The target was a DH domain-containing protein from Clupeocephala, with the sequence: MHMFEVLTSEASYVRSLRVLNEHFLESRELEEVLIIRDRKTLFSNVLRVLEVSESFLMALENRKEESLVFSDICDIIHFHAQHNFPVYIDYVRNQIYQDKTYTSLMKTNVDFATVITRLQESPQCQRLPFMSFLLLPFQRITRIKILIEVRGIMVTVVVVGRCDVDYKGV

The starting binder was a 116-residue nanobody, with the sequence: EVKLVESGGGLVQPGGSLRLSCAASGSTSSILLMGWYRQTPGKQRDLVADIYLFGTTDYGDSVKGRFTISRDNTKNTVYLQMNSLKPEDTAVYYCYGVNVNLKAYWGQGTQVTVSS

Here is the predicted structure of the unmutated complex.
């Protein structure tokens, strides 16, 4: 049950990252009201985050198609944690600067404030404000980190490249 | 290094309220996320609530509308106001924090028991 939830929640998360990229980052209106430095600080390495998250989602989807027993995904989770956490750490370390830059722009740049308020009202944003999208990578990687720590996935998976998600200290 | 200390647990009747506190000490300026997980015997820890440095909150589905998380950044303390408590809320409640390097810190836990 919980392993299928990893797939569905990753799919939802990737969809939201695509909204962040396509609706906000690629917006000409938003680009026209930002200097290059502010745009880079606001969006950080979000394209790298999207790339590694799409790879993780693809691996999960392929495993679902290969097996009727979807509980065997701990090798995929382990790989993601070992190889993609550095991308997320880079994103998280920048989050203070994202917040500072956003706060400053909302106070001092009327054109930015007007554009961002209109963009986040779009139906594809599902009532989430822009800063909630920027927080999603930190939220997501924290949930994966907790899953690994609490359920012992890392220790069990490394032994044979297979997963025992029911291994609760047995 | 960061140390988390919970307080405020105890025994309460169904429908009652409790307020949990968690104080962080040490290198707390790097803590971006603080919150609570809970664990019932024989089950995994589940998200109760957490709050980000800048005020965004997240809640587990079973506690939405009944629990409220808040944060005092000047005291490096997070609070969980638990209202309309049910027997199903009986658990050990663990404070946790996450820093800029994705390092997680856990408290020792505080028991909350909802029983008549």
């Amino acid at each position: 049950m919980h392993m299928f939830e990893v797939l569905t929640s990753e799919a939802s998360y990737v969809r939201s990252l695509r909204v962040l990229n396509e609706h906000f980052l690629e917006s000409r209106e938003l680009e026209e009201v930002l200097i290059i430095r502010d745009r880079k600080t606001l969006f950080s390495n979000v394209l790298r985050v999207l790339e590694v998250s799409e790879s993780f989602l693809m691996a999960l989807e392929n495993r679902k198609e290969e097996s009727l027993v979807f509980s065997d995904i701990c090798d995929i989770i382990h790989f993601h944690a070992q190889h993609n956490f550095p991308v997320y750490i880079d994103y998280v370390r920048n989050q203070i600067y994202q917040d500072k830059t956003y706060t400053s722009l909302m106070k001092t740049n009327v054109d930015f404030a007007t554009v961002i308020t209109r963009l986040q009202e779009s139906p594809q944003c599902q009532r989430l404000p822009f800063m909630s999208f920027l927080l999603l990578p930190f939220q997501r990687i924290t949930r994966i980190k907790i899953l690994i720590e609490v359920r012992g996935i890392m220790v069990t998976v490394v032994v044979v490249g297979r997963c025992d998600v029911d291994y609760k200290g047995v | 290094e960061v140390k988390l200390v919970e307080s405020g647990g105890g025994l309460v009747q169904p429908g009652g309220s409790l307020r949990l506190s968690c104080a962080a000490s040490g290198s707390t300026s790097s803590i971006l996320l603080m919150g609570w997980y809970r664990q019932t015997p024989g089950k995994q820890r589940d998200l109760v609530a957490d709050i980000y440095l800048f005020g965004t909150t997240d809640y587990g589905d079973s506690v939405k509308g009944r629990f409220t998380i808040s944060r005092d950044n000047t005291k490096n303390t997070v609070y969980l106001q638990m209202n309309s408590l049910k027997p199903e809320d009986t658990a050990v409640y663990y404070c946790y924090g996450v820093n800029v390097n994705l390092k997680a810190y856990w408290g020792q836990g505080t028991q909350v028991t909802v029983s008549s």

The site lay mainly on helices of the target, where nonpolar residues (I89, V92, L135, F138, I141 and I146) were interspersed with charged ones (R93, R143 and E149). The nanobody met it with all three CDR loops and part of its framework. Both chains are numbered sequentially, without an antibody scheme.

All structures and effects on binding described here were computed, and none was measured in a laboratory. In each round, a script made swaps in the incumbent, the best binder so far.

## Round 1: L32Q + L102F

The L32Q + L102F variant was predicted to bind far less strongly than the starting design. In CDR1, L32 had rested on target F138, while L102 in CDR3 had sat among target I89, V92, F138 and I141. The variant could not be placed reliably, so a lost nonpolar contact and crowding by the larger ring both remained possible causes.

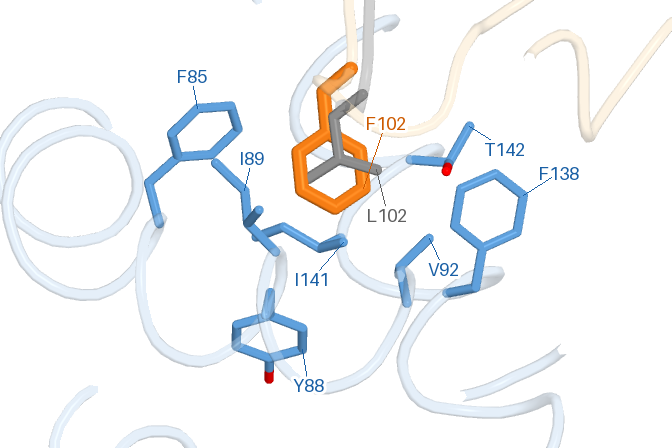
L102F is shown among target I89, V92, F138 and I141, with the old side chain gray, the new one orange and target residues blue. These views use one predicted model apiece and draw its polar contacts as dashes; the text goes by what most predictions agree on, which may be fewer bonds.

## Round 2: V98R

With V98R, the binder was expected to bind much less tightly. This CDR3 valine had lain against target F138, and no dependable pose emerged with arginine. A long, charged side chain probably fitted poorly beside the aromatic ring.

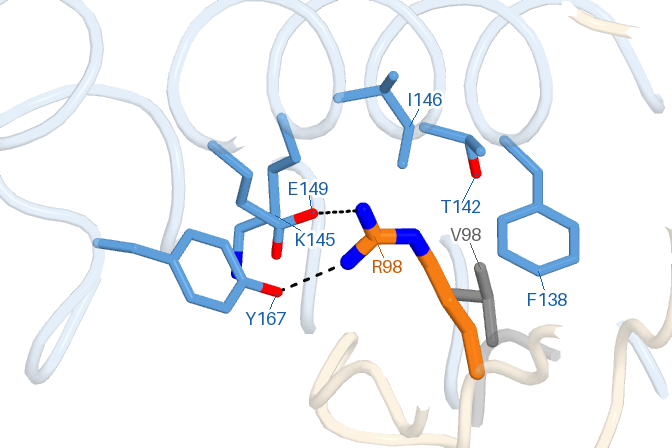
V98R is shown with target F138, T142, K145 and I146.

## Round 3: V100A + N101H

For V100A + N101H in CDR3, predicted binding held, and the incumbent stayed. Alanine, like valine, only grazed target I89, V92 and R93, while histidine preserved asparagine's hydrogen bond to R93. Trimming a marginal contact and exchanging one hydrogen-bond acceptor for another apparently cost little.

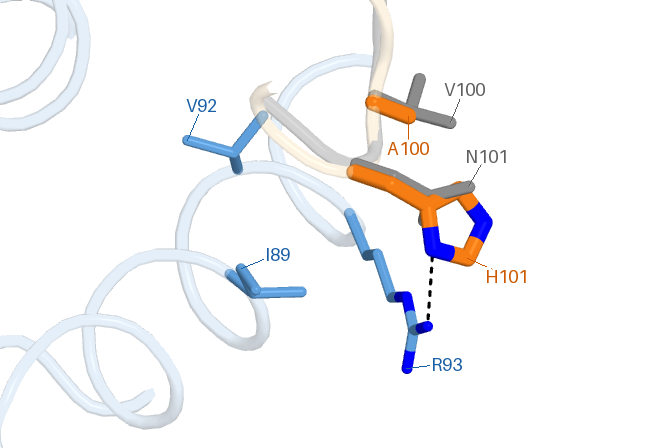
V100A + N101H is shown beside target I89, V92 and R93.

## Round 4: L53I + F54Y

L53I + F54Y in CDR2 was expected to leave binding about as it was, and was not adopted. Neither residue at position 53 touched the target consistently. F54 had lain on target I96 and D99, whereas tyrosine met Q95 and I96 and hydrogen-bonded to the I96 backbone. Gains elsewhere, including a hydrogen bond from binder Y52 to target T142, may have offset packing lost at target L135 and F138.

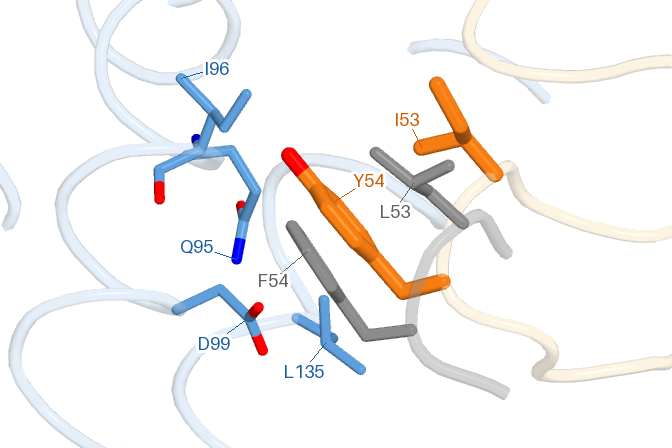
L53I + F54Y is shown with target Q95, I96, D99 and L135.

## Round 5: L102R

The L102R variant was predicted to bind far less strongly. Leucine had occupied the hydrophobic patch around target I89 and I141, and its replacement left no trustworthy pose. As a lone swap, it suggested that this patch could not readily accommodate a long side chain whose charge needed water or a polar partner.

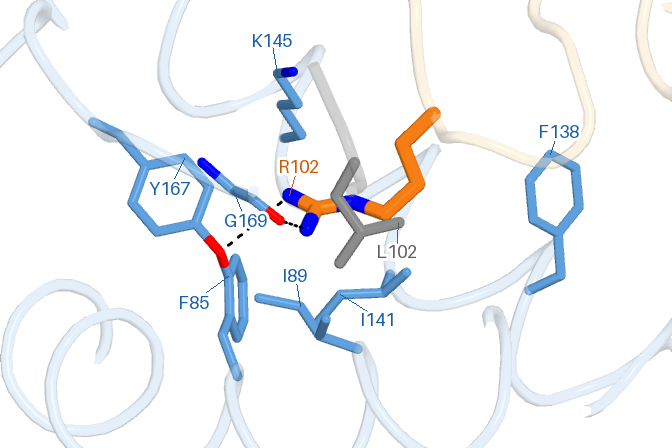
L102R is shown with target F85, I89, F138, I141 and K145.

## Round 6: F54I + A104S

With F54I + A104S, the binder was expected to bind more tightly, and it became the incumbent. At position 54, isoleucine kept the contact with target D99 and exchanged I96 for Q95. In CDR3, A104 had scarcely reached target K145 and E149, but the serine hydroxyl hydrogen-bonded to E149. A small donor suits a carboxylate, although neither swap was tested alone.

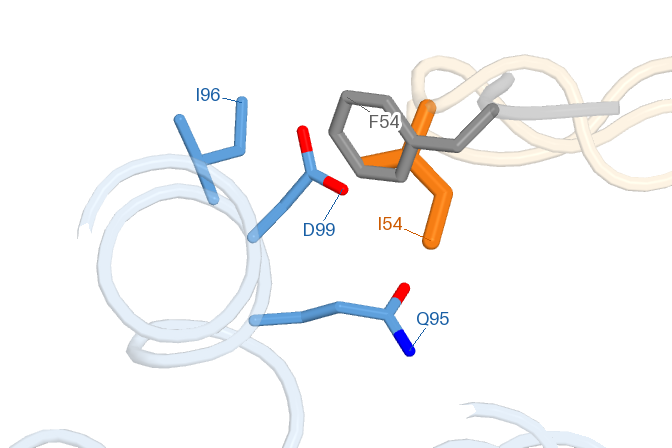
F54I is shown beside target Q95, I96 and D99.

## Round 7: L53I + S104D

For L53I + S104D, predicted binding worsened. Isoleucine settled against target I96, which leucine had only brushed. Aspartate gave up serine's hydrogen bond and put a negative charge against target E149. Repulsion seemed the likelier cause, since L53I had been part of a neutral pair in round 4.

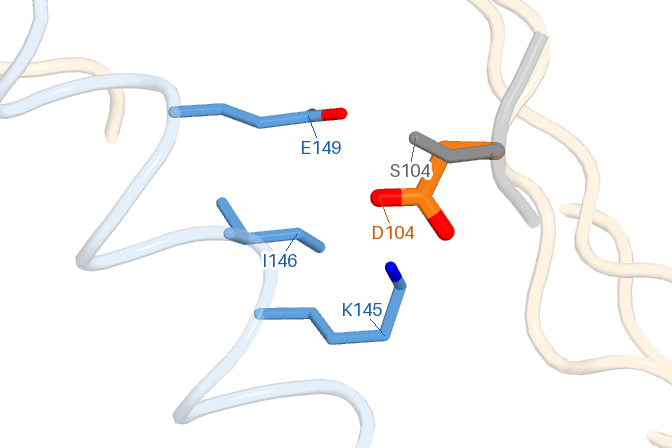
S104D is shown with target K145, I146 and E149.

## Round 8: I54Q + T56I

I54Q + T56I in CDR2 was expected to leave binding essentially unchanged, so the incumbent stood. I54 had packed against target Q95 and D99, while glutamine only skimmed these and L135. Position 56 touched target L135 before and after. A better nonpolar match there may have balanced the looser contact, or both swaps may have mattered little.

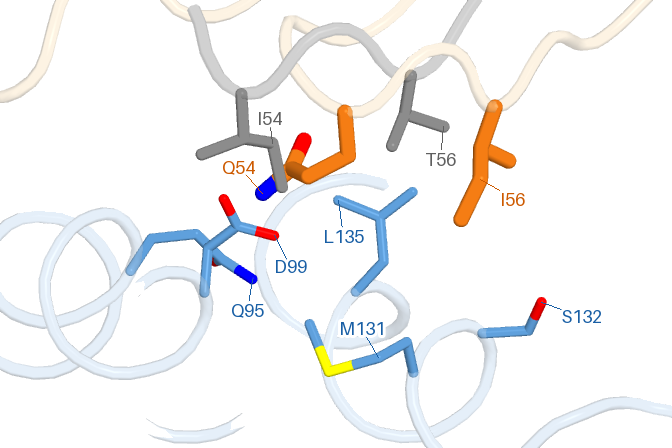
I54Q + T56I is shown with target Q95, D99 and L135.

## Round 9: V100Y

The V100Y variant was predicted to bind more strongly and became the incumbent. Valine had made only glancing contact with target I89, V92 and R93. Tyrosine lay against R93 and hydrogen-bonded to it through the binder backbone. Aromatic rings pack well on arginine, and these gains presumably outweighed the lost contact between binder L102 and target F138.

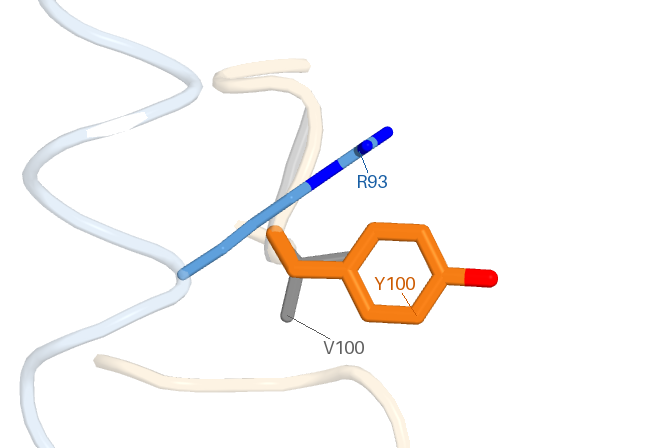
V100Y is shown beside target R93.

## Round 10: L53M + N101I

With L53M + N101I, the binder was expected to bind less tightly. Methionine, like leucine, hardly touched target I96. I101 packed against target I89 but lost asparagine's hydrogen bond to R93, and the bond from the binder's Y100 backbone went too. Binder L32 also left target V92, while L102 regained target F138. The loosened hold on R93 was the most plausible cause.

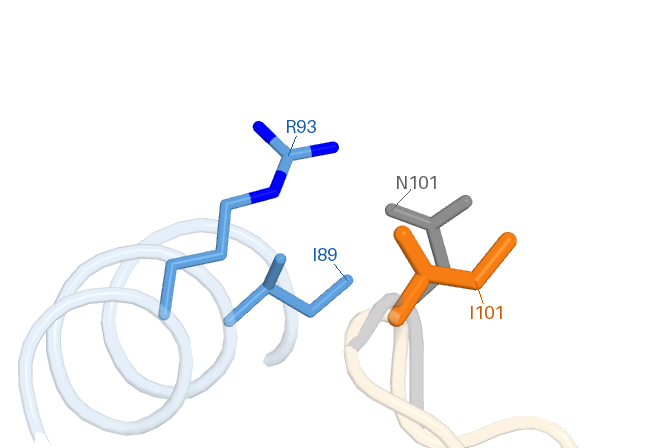
N101I is shown with target I89 and R93.

## Round 11: D58Q + N101I

For D58Q + N101I, computed binding worsened. In CDR2, D58 had formed a salt bridge with target R143; neutral glutamine made a hydrogen bond instead and touched target Q139. I101 again met target I89, and the bonds from binder positions 100 and 101 to R93 again vanished. The repetition implicated N101I, leaving the cost of the salt bridge uncertain.

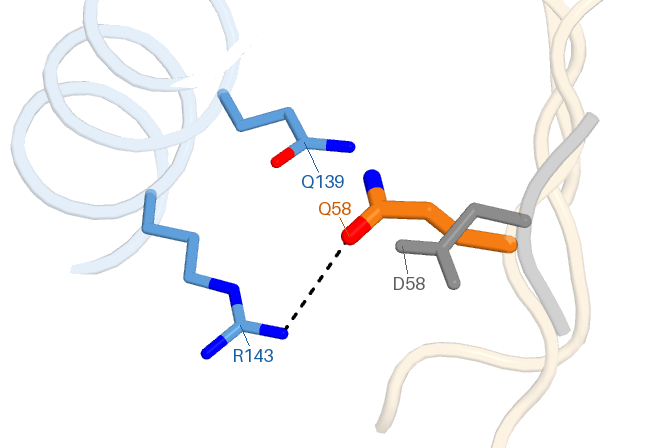
D58Q is shown with target Q139 and R143.

## Round 12: I54Q + Y100P

I54Q + Y100P was expected to weaken binding. Glutamine kept the packing on target D99 but not Q95. Proline merely grazed target I89, V92 and R93, without tyrosine's packing or backbone hydrogen bond. Because I54Q had been tolerated in the pair of round 8, replacing the aromatic residue with a rigid proline probably mattered more.

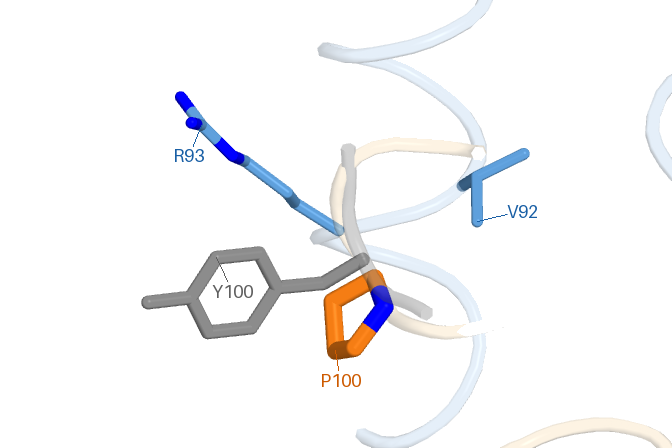
Y100P is shown beside target V92 and R93.

## Round 13: L33Y + S104W

The L33Y + S104W variant was predicted to bind much less strongly. In CDR1, L33 had rested on target F138 and T142, while S104 had touched target K145 and bonded to E149. Both replacements were bulkier and may have crowded this helix, but the pose was too uncertain to assign the loss to either.

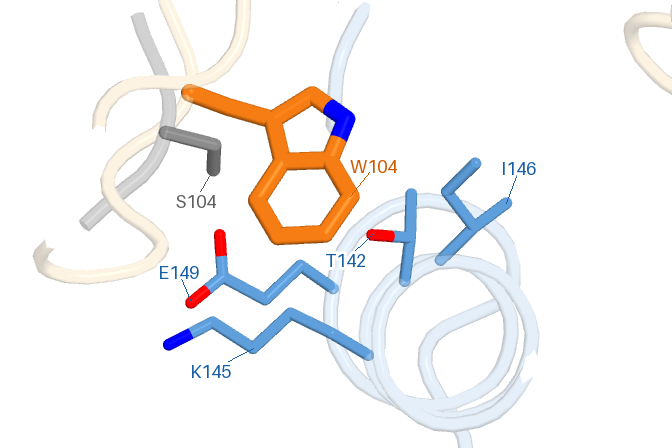
S104W is shown with target T142, K145, I146 and E149.

## Round 14: Y96P + L102H

With Y96P + L102H in CDR3, the binder was expected to bind far less tightly. Binder Y96 had covered target T142 and I146. L102 had nestled among target F85, Y88, I89, V92 and I141, with its backbone bonded to K145. No reliable complex was obtained. Proline may have distorted the base of the loop, and polar histidine probably suited the hydrophobic patch poorly.

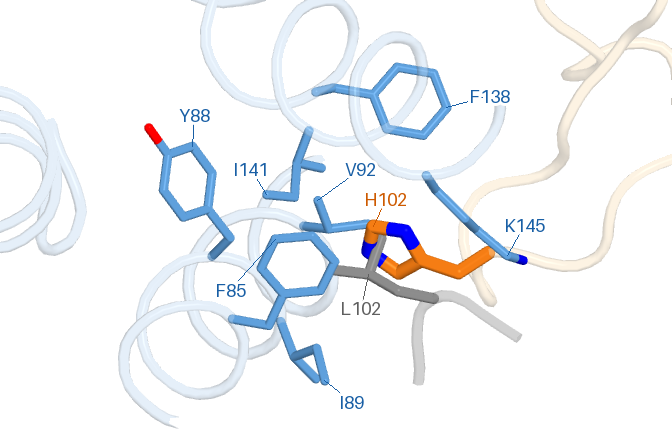
L102H is shown among target F85, Y88, I89, V92 and I141.

## Round 15: Y52W + L53F

For Y52W + L53F in CDR2, predicted binding worsened sharply. Tryptophan retained tyrosine's contacts with target L135, F138 and Q139, and position 53 went from brushing target I96 to packing against Q95 and D99. However, the binder shifted, losing the Y100 backbone bond to target R93 and the packing of L32 and I54 on target V92 and Q95, respectively. The larger rings may have displaced it.

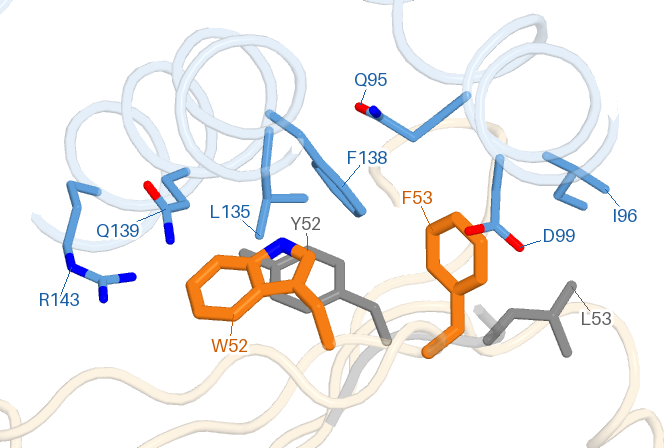
Y52W + L53F is shown with target Q95, D99, L135, F138 and Q139.

## Round 16: D58E + V98I

D58E + V98I was expected to improve binding, and both swaps were kept. The longer glutamate preserved the salt bridge to target R143 and added packing and a hydrogen bond with Q139. Isoleucine packed against target T142, whereas valine by then only skimmed F138 and T142. The pose shifted, and binder Q44 lost its bond to target R151 and T56 its contact with target L135. Extra reach with unchanged chemistry plausibly helped, though the two contributions could not be separated.

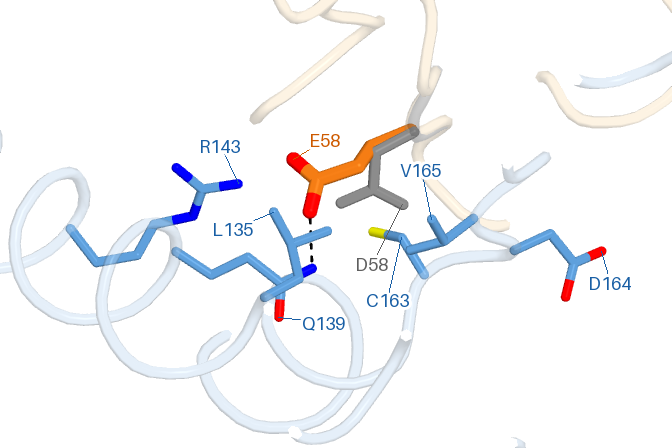
D58E is shown with target L135, Q139 and R143, with the old binder laid onto the new pose.

## The resulting design

The best design carried F54I + D58E + V98I + V100Y + A104S and was predicted to bind far more strongly than the start, through a confidently modelled interface. Its sequence was: EVKLVESGGGLVQPGGSLRLSCAASGSTSSILLMGWYRQTPGKQRDLVADIYLIGTTEYGDSVKGRFTISRDNTKNTVYLQMNSLKPEDTAVYYCYGINYNLKSYWGQGTQVTVSS

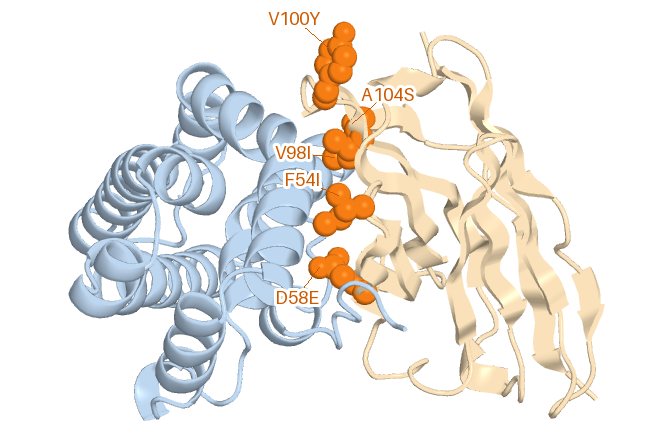
The whole final complex is shown with the target pale blue, the binder pale orange and the side chains that differ from the start as orange spheres.

The predictions favored leucine at binder position 102, in the hydrophobic patch of target F85, Y88, I89, V92 and I141. Every variant replacing it fared far worse, although only arginine was tested alone. Beside target R93, they favored tyrosine at 100 and a hydrogen-bond acceptor at 101. With the caution owed to paired swaps, they also favored a small hydroxyl at 104 for target E149, glutamate at 58 for target Q139 and R143, and isoleucine at 98 for target T142. Position 54 ended as isoleucine but appeared more permissive.

Retained binder residues completed the modelled interface: L32, L33 and Y52 covered target F138, D50 paired with target R143, and Y37, Y96 and W106 lay on target I146. The predictions disfavored arginine at 98 or 102 and, less directly, an acid facing target E149, the loss of hydrogen bonds to target R93, proline at binder positions 96 or 100, and larger aromatic residues introduced together at 33 and 104 or at 52 and 53.